# Mutating a nanobody against a putative pterin-4-alpha-carbinolamine dehydratase

The target was a bacterial putative pterin-4-alpha-carbinolamine dehydratase.

Target sequence: MKPSTKLSPSEITERLKTLPGWRLEDGAIVREYQTDGWPTTLMLVNAIGFLAEAADHHPDLAVSWGKVGVKLWTHSAGGLTASDVELAQLIEQTALWRPQPGKSALRGTTKKFVG

Starting nanobody, numbered sequentially along the chain: QVQLQESGGGLVAAGGSLRLSCAASGNVDSIRTVGWYRQAPGKERELVASISSSGSTNYADSVKGRFTISRDNAKNTVYLAMASLKPEDTAVYYCAASDVYLGPRDARNPELYAYWGQGTQVTVSS

Predicted structure:
Amino acid sequence: MKPSTKLSPSEITERLKTLPGWRLEDGAIVREYQTDGWPTTLMLVNAIGFLAEAADHHPDLAVSWGKVGVKLWTHSAGGLTASDVELAQLIEQTALWRPQPGKSALRGTTKKFVG
Amino acid sequence: QVQLQESGGGLVAAGGSLRLSCAASGNVDSIRTVGWYRQAPGKERELVASISSSGSTNYADSVKGRFTISRDNAKNTVYLAMASLKPEDTAVYYCAASDVYLGPRDARNPELYAYWGQGTQVTVSS
């Protein structure tokens, strides 16, 4: 499928199976991440910004204390495309990544951090 | 896959109550949204209420305050408690399930639901 092609309802449901925290809202996919405060919020915004710029595909962000809302859709397609879902997967992997307990040399944060 | 079975329909007098059940089996952990639809003779199928696996609910304006959707995760069952029933509520009621979380507007699009039950008749006599 070309990146600019609008996804059908069945394609949307299939691709979003791997994104359990994301929802469909008026032709866009949205996710609200909770954080443990303003510094974590800004760190997450910058991480998302890095991914978006590297991908040359940019979400709408809503930023407030302890929250980052992410909205993805493709204006030129008038709806959701494969590019939206792929970037959402990268954001989810990055935002929720943690070292595996008991198997990683990294201890991981004890803070609430991102959820 | 997912199989849905409705029960609890029947004949009831106006002002009465019924509780519909939608039991899910199969790959039930994939379900993110369950909706109750209804179809009256000669009309299009319409969303009555929906509930997400996170507990968020949505209701059609025509049933707000009278119907309550709820979920029992241990039984993989979604309920529609219908009170103050009116003759206009007479329809076949269908349970539908989607693998994605659906916002209020998208919950009204039947194409976004992959799984459907066979329906249960509710008849409200005047």

All structures and binding outcomes here were computed, and none was measured.

## 1. D106N

D106N removed a negative charge from the binder's CDR3. D106 had rested against target L24 and hydrogen-bonded to the backbone of target D26, close to that residue's own negative charge. In predicted binding, the mutation was a large step backward from the starting design and was dropped. The candidate could not be placed reliably on the target, suggesting that the carboxylate mattered despite the nearby like charge.

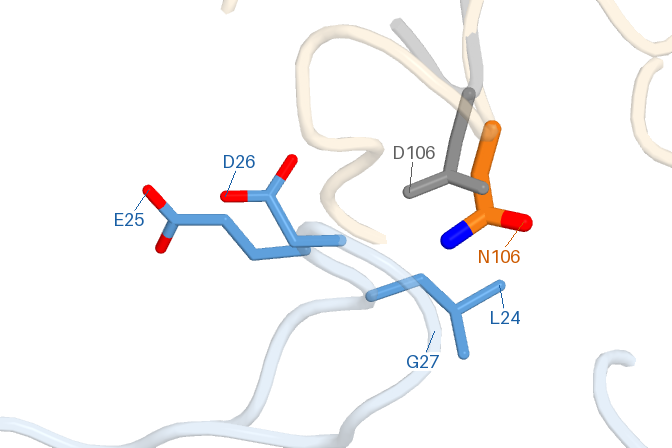
D106N near target L24, E25, D26 and G27, with the old side chain gray, the new one orange and target residues blue. In every panel, a dashed line is a polar contact in that particular model; the discussion ignores those that don't recur across predictions.

## 2. L112I

L112I reshaped a CDR3 side chain that had touched target P9 and L24. Carrying it, the nanobody was predicted to be a far weaker binder than the starting design, so leucine stayed. No dependable binding mode emerged. Isoleucine branches closer to the backbone, which may have suited this hydrophobic patch poorly.

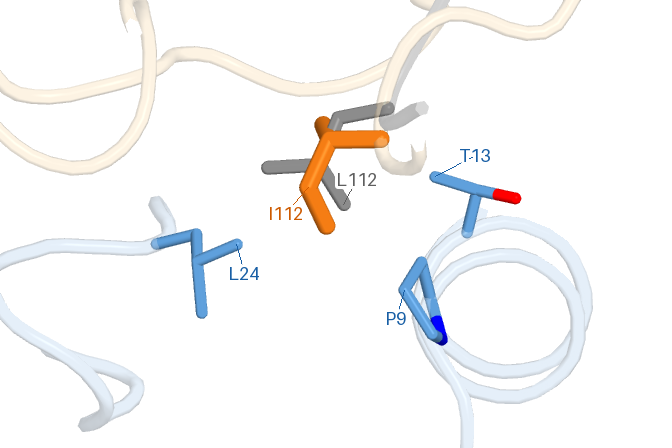
L112I near target P9, T13 and L24.

## 3. T33A

T33A shortened a CDR1 residue that had made no consistent contact with the target. Computed binding showed a large loss relative to the starting design, and the mutation was discarded. The complex became uncertain, which direct contacts did not explain. Threonine may have supported the nanobody's own loop structure.

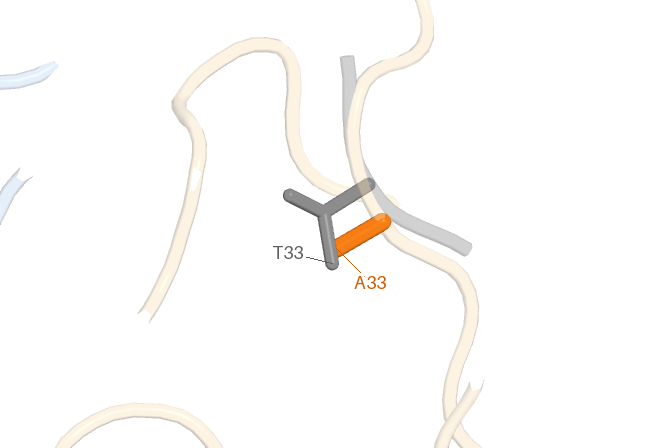
T33A, with no target residue close enough to be drawn.

## 4. R32F

R32F put an aromatic ring in CDR1, where arginine had only grazed target P20. This sequence was predicted to bind much more loosely than the starting design and was set aside. Its position on the target was unresolved, and so faint an original contact offered little explanation.

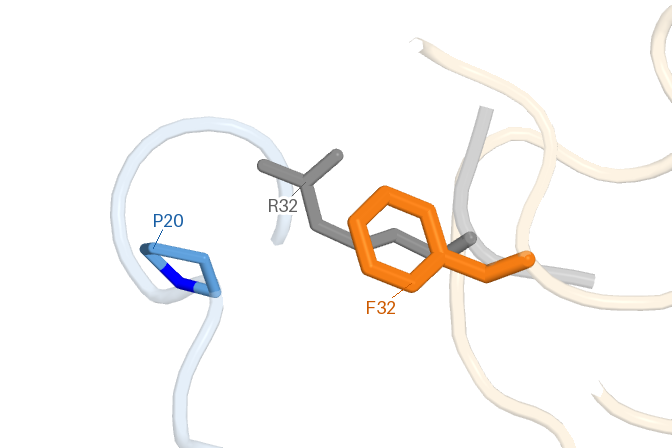
R32F near target P20.

## 5. E111W

E111W introduced tryptophan in CDR3, where glutamate had leaned on target P9. Under this mutation, the modelled interaction was strongly disfavoured, leaving the starting sequence as the best design so far. No trustworthy arrangement was found. The ring's bulk or the loss of charge could have been responsible.

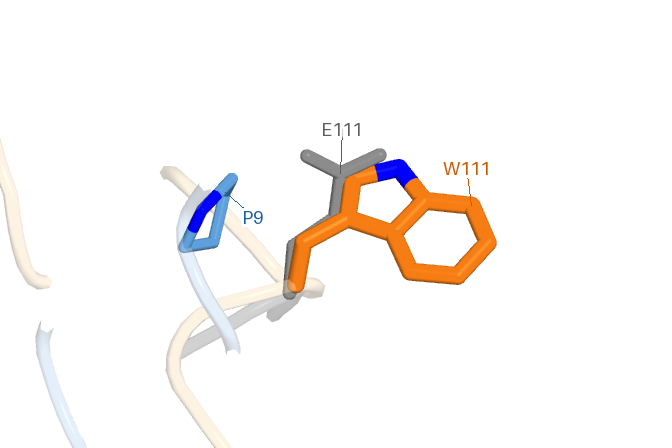
E111W near target P9.

## 6. V100I and L112F

V100I and L112F enlarged two hydrophobic CDR3 residues. V100 had touched target T13 and L16, while L112 had touched target P9 and L24. Under the pair, predicted affinity moved upward, and both were carried forward.

The old contacts persisted, with I100 also reaching target L24 and F112 also reaching target I12. Fuller packing between the target's helix and strand probably helped, although neither mutation could be credited separately.

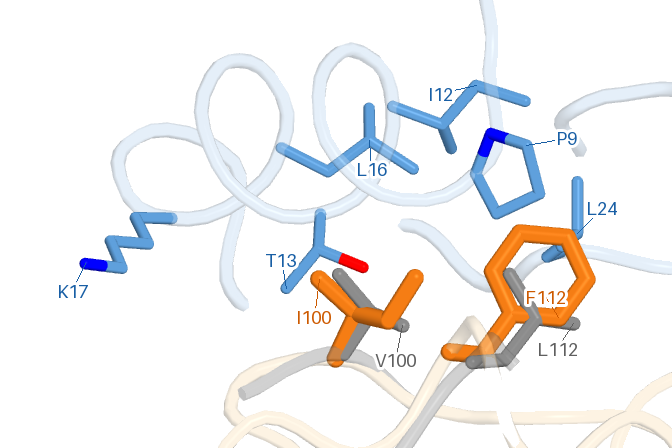
V100I and L112F near target P9, I12, T13, L16, K17 and L24.

## 7. S54R

S54R placed a long, positive side chain in CDR2, where serine had just brushed target R23. In predicted binding, it was neither a gain nor a loss relative to the best design so far, and it was not kept. R54 hydrogen-bonded to the backbone of target P20 and G21, while binder I100 lost contact with target L24. The cost of immobilizing and desolvating arginine may have offset the new bonds.

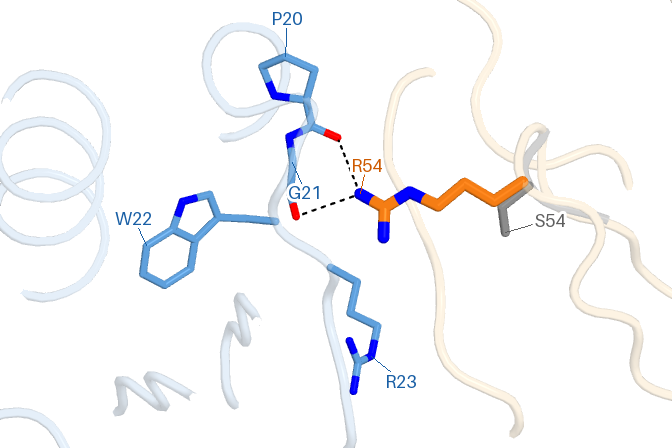
S54R near target P20, G21, W22 and R23.

## 8. S56V

S56V replaced a CDR2 serine that had no lasting target contact. Carrying it, the nanobody was expected to bind much like the best design so far, so serine stayed. Valine did not engage the target either, which probably explained the lack of effect.

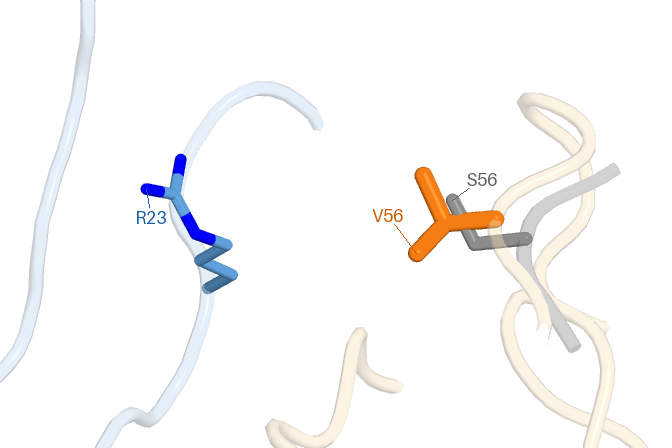
S56V with target R23.

## 9. D99G and L102I

D99G and L102I both altered CDR3. D99 had packed against target K17 and formed a salt bridge with it, and L102 had rested on target L24. Computed binding showed rough parity with the best design so far, and neither mutation was adopted.

G99 made no regular target contact and I102 only skimmed target L24, but binder D106 gained a hydrogen bond to the backbone of target G27. Either the lost contacts contributed little, or adjustments in the loop compensated for them.

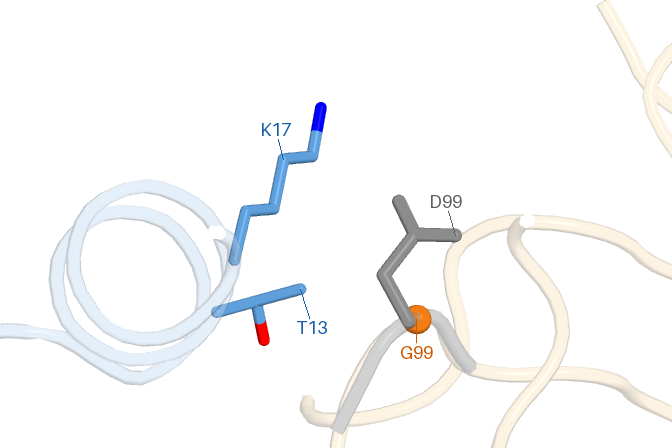
D99G near target T13 and K17.

## 10. E111F

E111F exchanged the CDR3 glutamate lying against target P9 for phenylalanine. The sequence was predicted to bind more loosely than the best design so far, and E111 remained. As with tryptophan, the binding mode was uncertain, suggesting that this position preferred a flexible or charged side chain to an aromatic one.

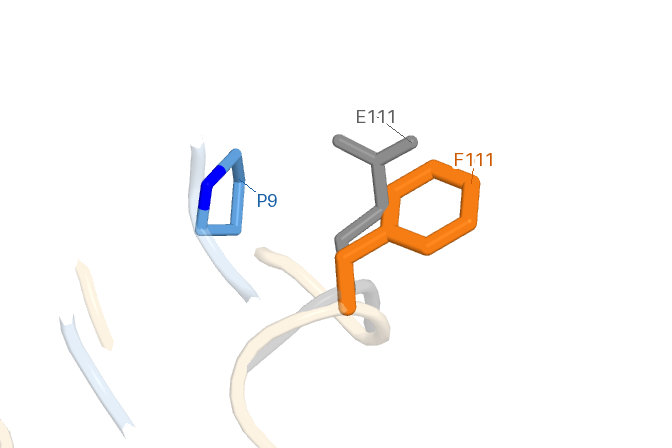
E111F near target P9.

## 11. Y101L

Y101L removed an aromatic ring from CDR3. Y101 had touched target P20 and R23 and shared a backbone-to-backbone hydrogen bond with target L24. Under this mutation, the modelled interaction was favoured, and L101 joined I100 and F112 in the best design so far.

Leucine preserved the backbone bond and the contact with target R23, and it met target G21 and W22 in place of P20. Its smaller side chain may have fitted more snugly where the target's loop ran into the strand.

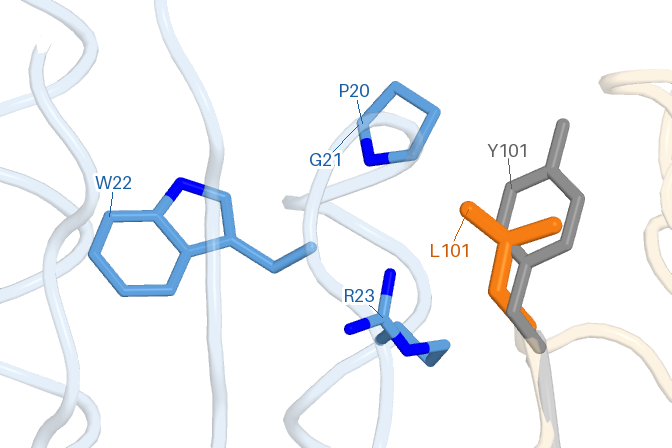
Y101L near target P20, G21, W22 and R23.

## 12. L101Y and G103L

L101Y restored tyrosine, and G103L added a side chain nearby in CDR3. L101 had touched target G21, W22 and R23, and both binder residues had hydrogen-bonded through their backbones to that of target L24. Under the pair, predicted affinity moved sharply downward from the best design so far, and both were dropped.

The candidate had no well-defined placement. It differed only by G103L from candidate 6, which did have one, so that mutation was implicated. Leucine may have crowded the paired backbones or prevented a conformation available to glycine.

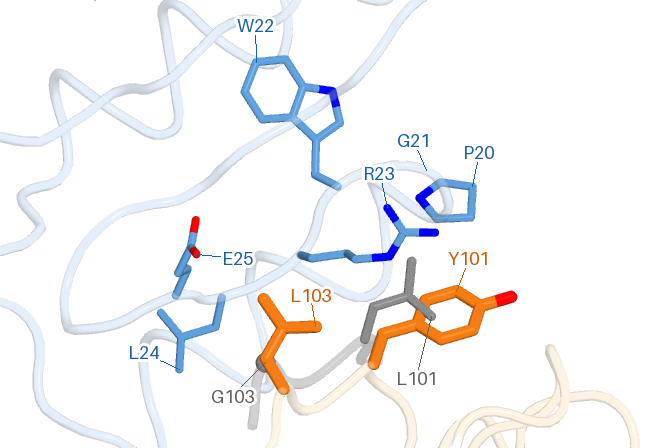
L101Y and G103L near target residues P20 through E25.

## 13. R32S and I100K

R32S shortened a CDR1 residue that by now lay against target P20, and I100K put a charge in CDR3 where isoleucine had touched target T13 and L16. In predicted binding, the pair fell far behind the best design so far and was discarded.

The new contacts could not be established. Burying lysine against the helix would plausibly have been costly, but replacing R32 had also fared badly before, so the cause could not be assigned.

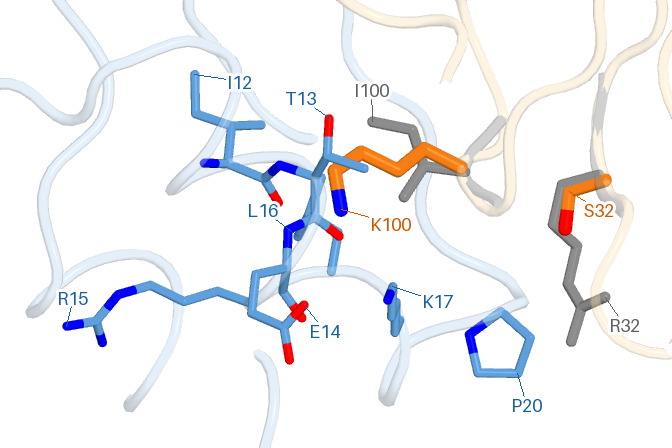
I100K and R32S laid onto the earlier design's pose, near target residues I12 through K17 and P20.

## 14. L101E

L101E introduced an acid where the CDR3 leucine had touched target G21, W22 and R23 and bonded to the backbone of target L24. Carrying it, the nanobody was predicted to be a weaker binder than the best design so far, so leucine stayed.

E101 kept the backbone bond but packed only against target R23, while binder I100 regained contact with target L24. Like tyrosine, glutamate missed target G21 and W22, supporting the inference that leucine's fit there mattered.

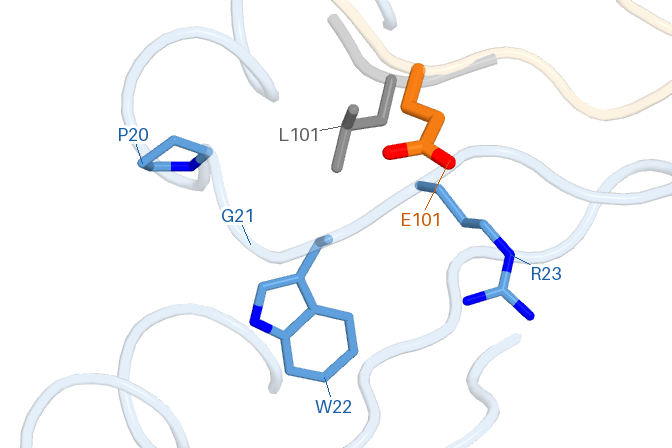
L101E near target P20, G21, W22 and R23.

## 15. I100L

I100L moved the branch point of the CDR3 side chain facing target T13 and L16. Computed binding showed a large loss relative to the best design so far, and isoleucine was retained.

Leucine touched the same residues, although binder D99 stopped packing against target K17. That small change hardly explained the size of the loss. Branching next to the backbone, shared by valine and isoleucine, may have helped shape the loop.

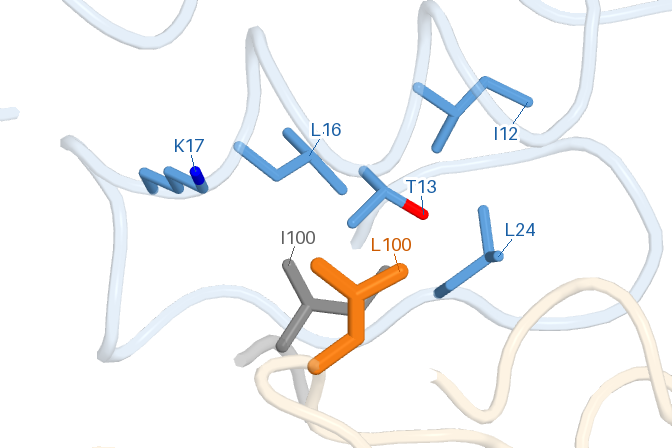
I100L near target I12, T13, L16, K17 and L24.

## 16. D106E

D106E lengthened the CDR3 acid that had touched target L24 and hydrogen-bonded to the backbone of target D26. The sequence was predicted to bind more tightly than the best design so far, and the mutation was kept.

E106 preserved those contacts, packed against target E25 and added a hydrogen bond to the backbone of target G27, while remaining near the charge of target D26. The extra reach probably let the carboxylate engage the loop's backbone NH groups more fully, a role for which neutral asparagine would have been less suited.

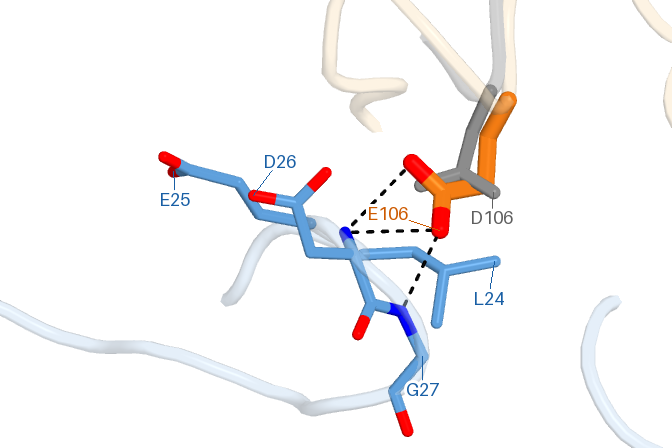
D106E near target L24, E25, D26 and G27.

## The resulting design

The best design overall carried V100I, Y101L, D106E and L112F, all in CDR3. Its predicted binding was far better than that of the starting nanobody, and its interface was modelled with moderate confidence.

Final sequence: QVQLQESGGGLVAAGGSLRLSCAASGNVDSIRTVGWYRQAPGKERELVASISSSGSTNYADSVKGRFTISRDNAKNTVYLAMASLKPEDTAVYYCAASDILLGPREARNPEFYAYWGQGTQVTVSS

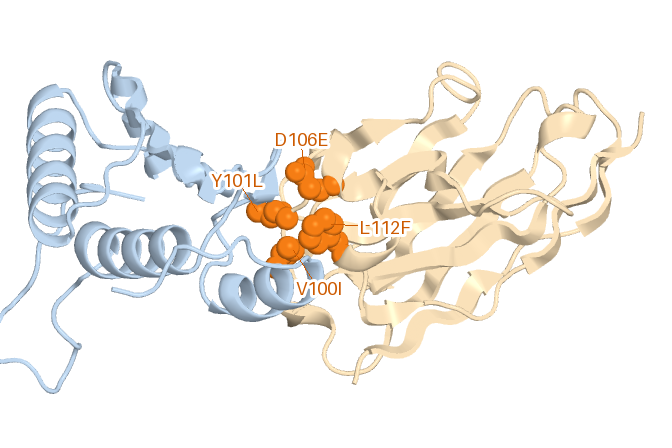
The whole final complex, with the target pale blue, the binder pale orange and side chains that differ from the start as orange spheres.

## What this target wanted from a binder

The predictions favoured a CDR3 that paired its backbone with target L24 through positions 101 and 103 and covered the neighbouring surface with hydrophobic side chains. Leucine did best at 101, against target W22 and R23, with glycine retained at 103. Binder I100 and F112, favoured as a pair, covered target P9, I12, T13, L16 and L24.

At binder position 106, the predictions favoured an acid, preferably glutamate, directed at the backbone of target D26 and G27. Binder D99 and R105 formed salt bridges with target K17 and D26 respectively, although D99 could be replaced alongside L102 with little effect, and R105 was never varied.

The predictions argued against aromatic residues at binder position 111, asparagine at 106, leucine at 103 and glutamate at 101. They also disfavoured leucine at 100 and isoleucine at 112, suggesting that shape mattered as well as hydrophobicity. The CDR2 mutations brought no computed benefit, and in CDR1 the predictions favoured keeping R32 and T33 despite their limited or absent contact with the target.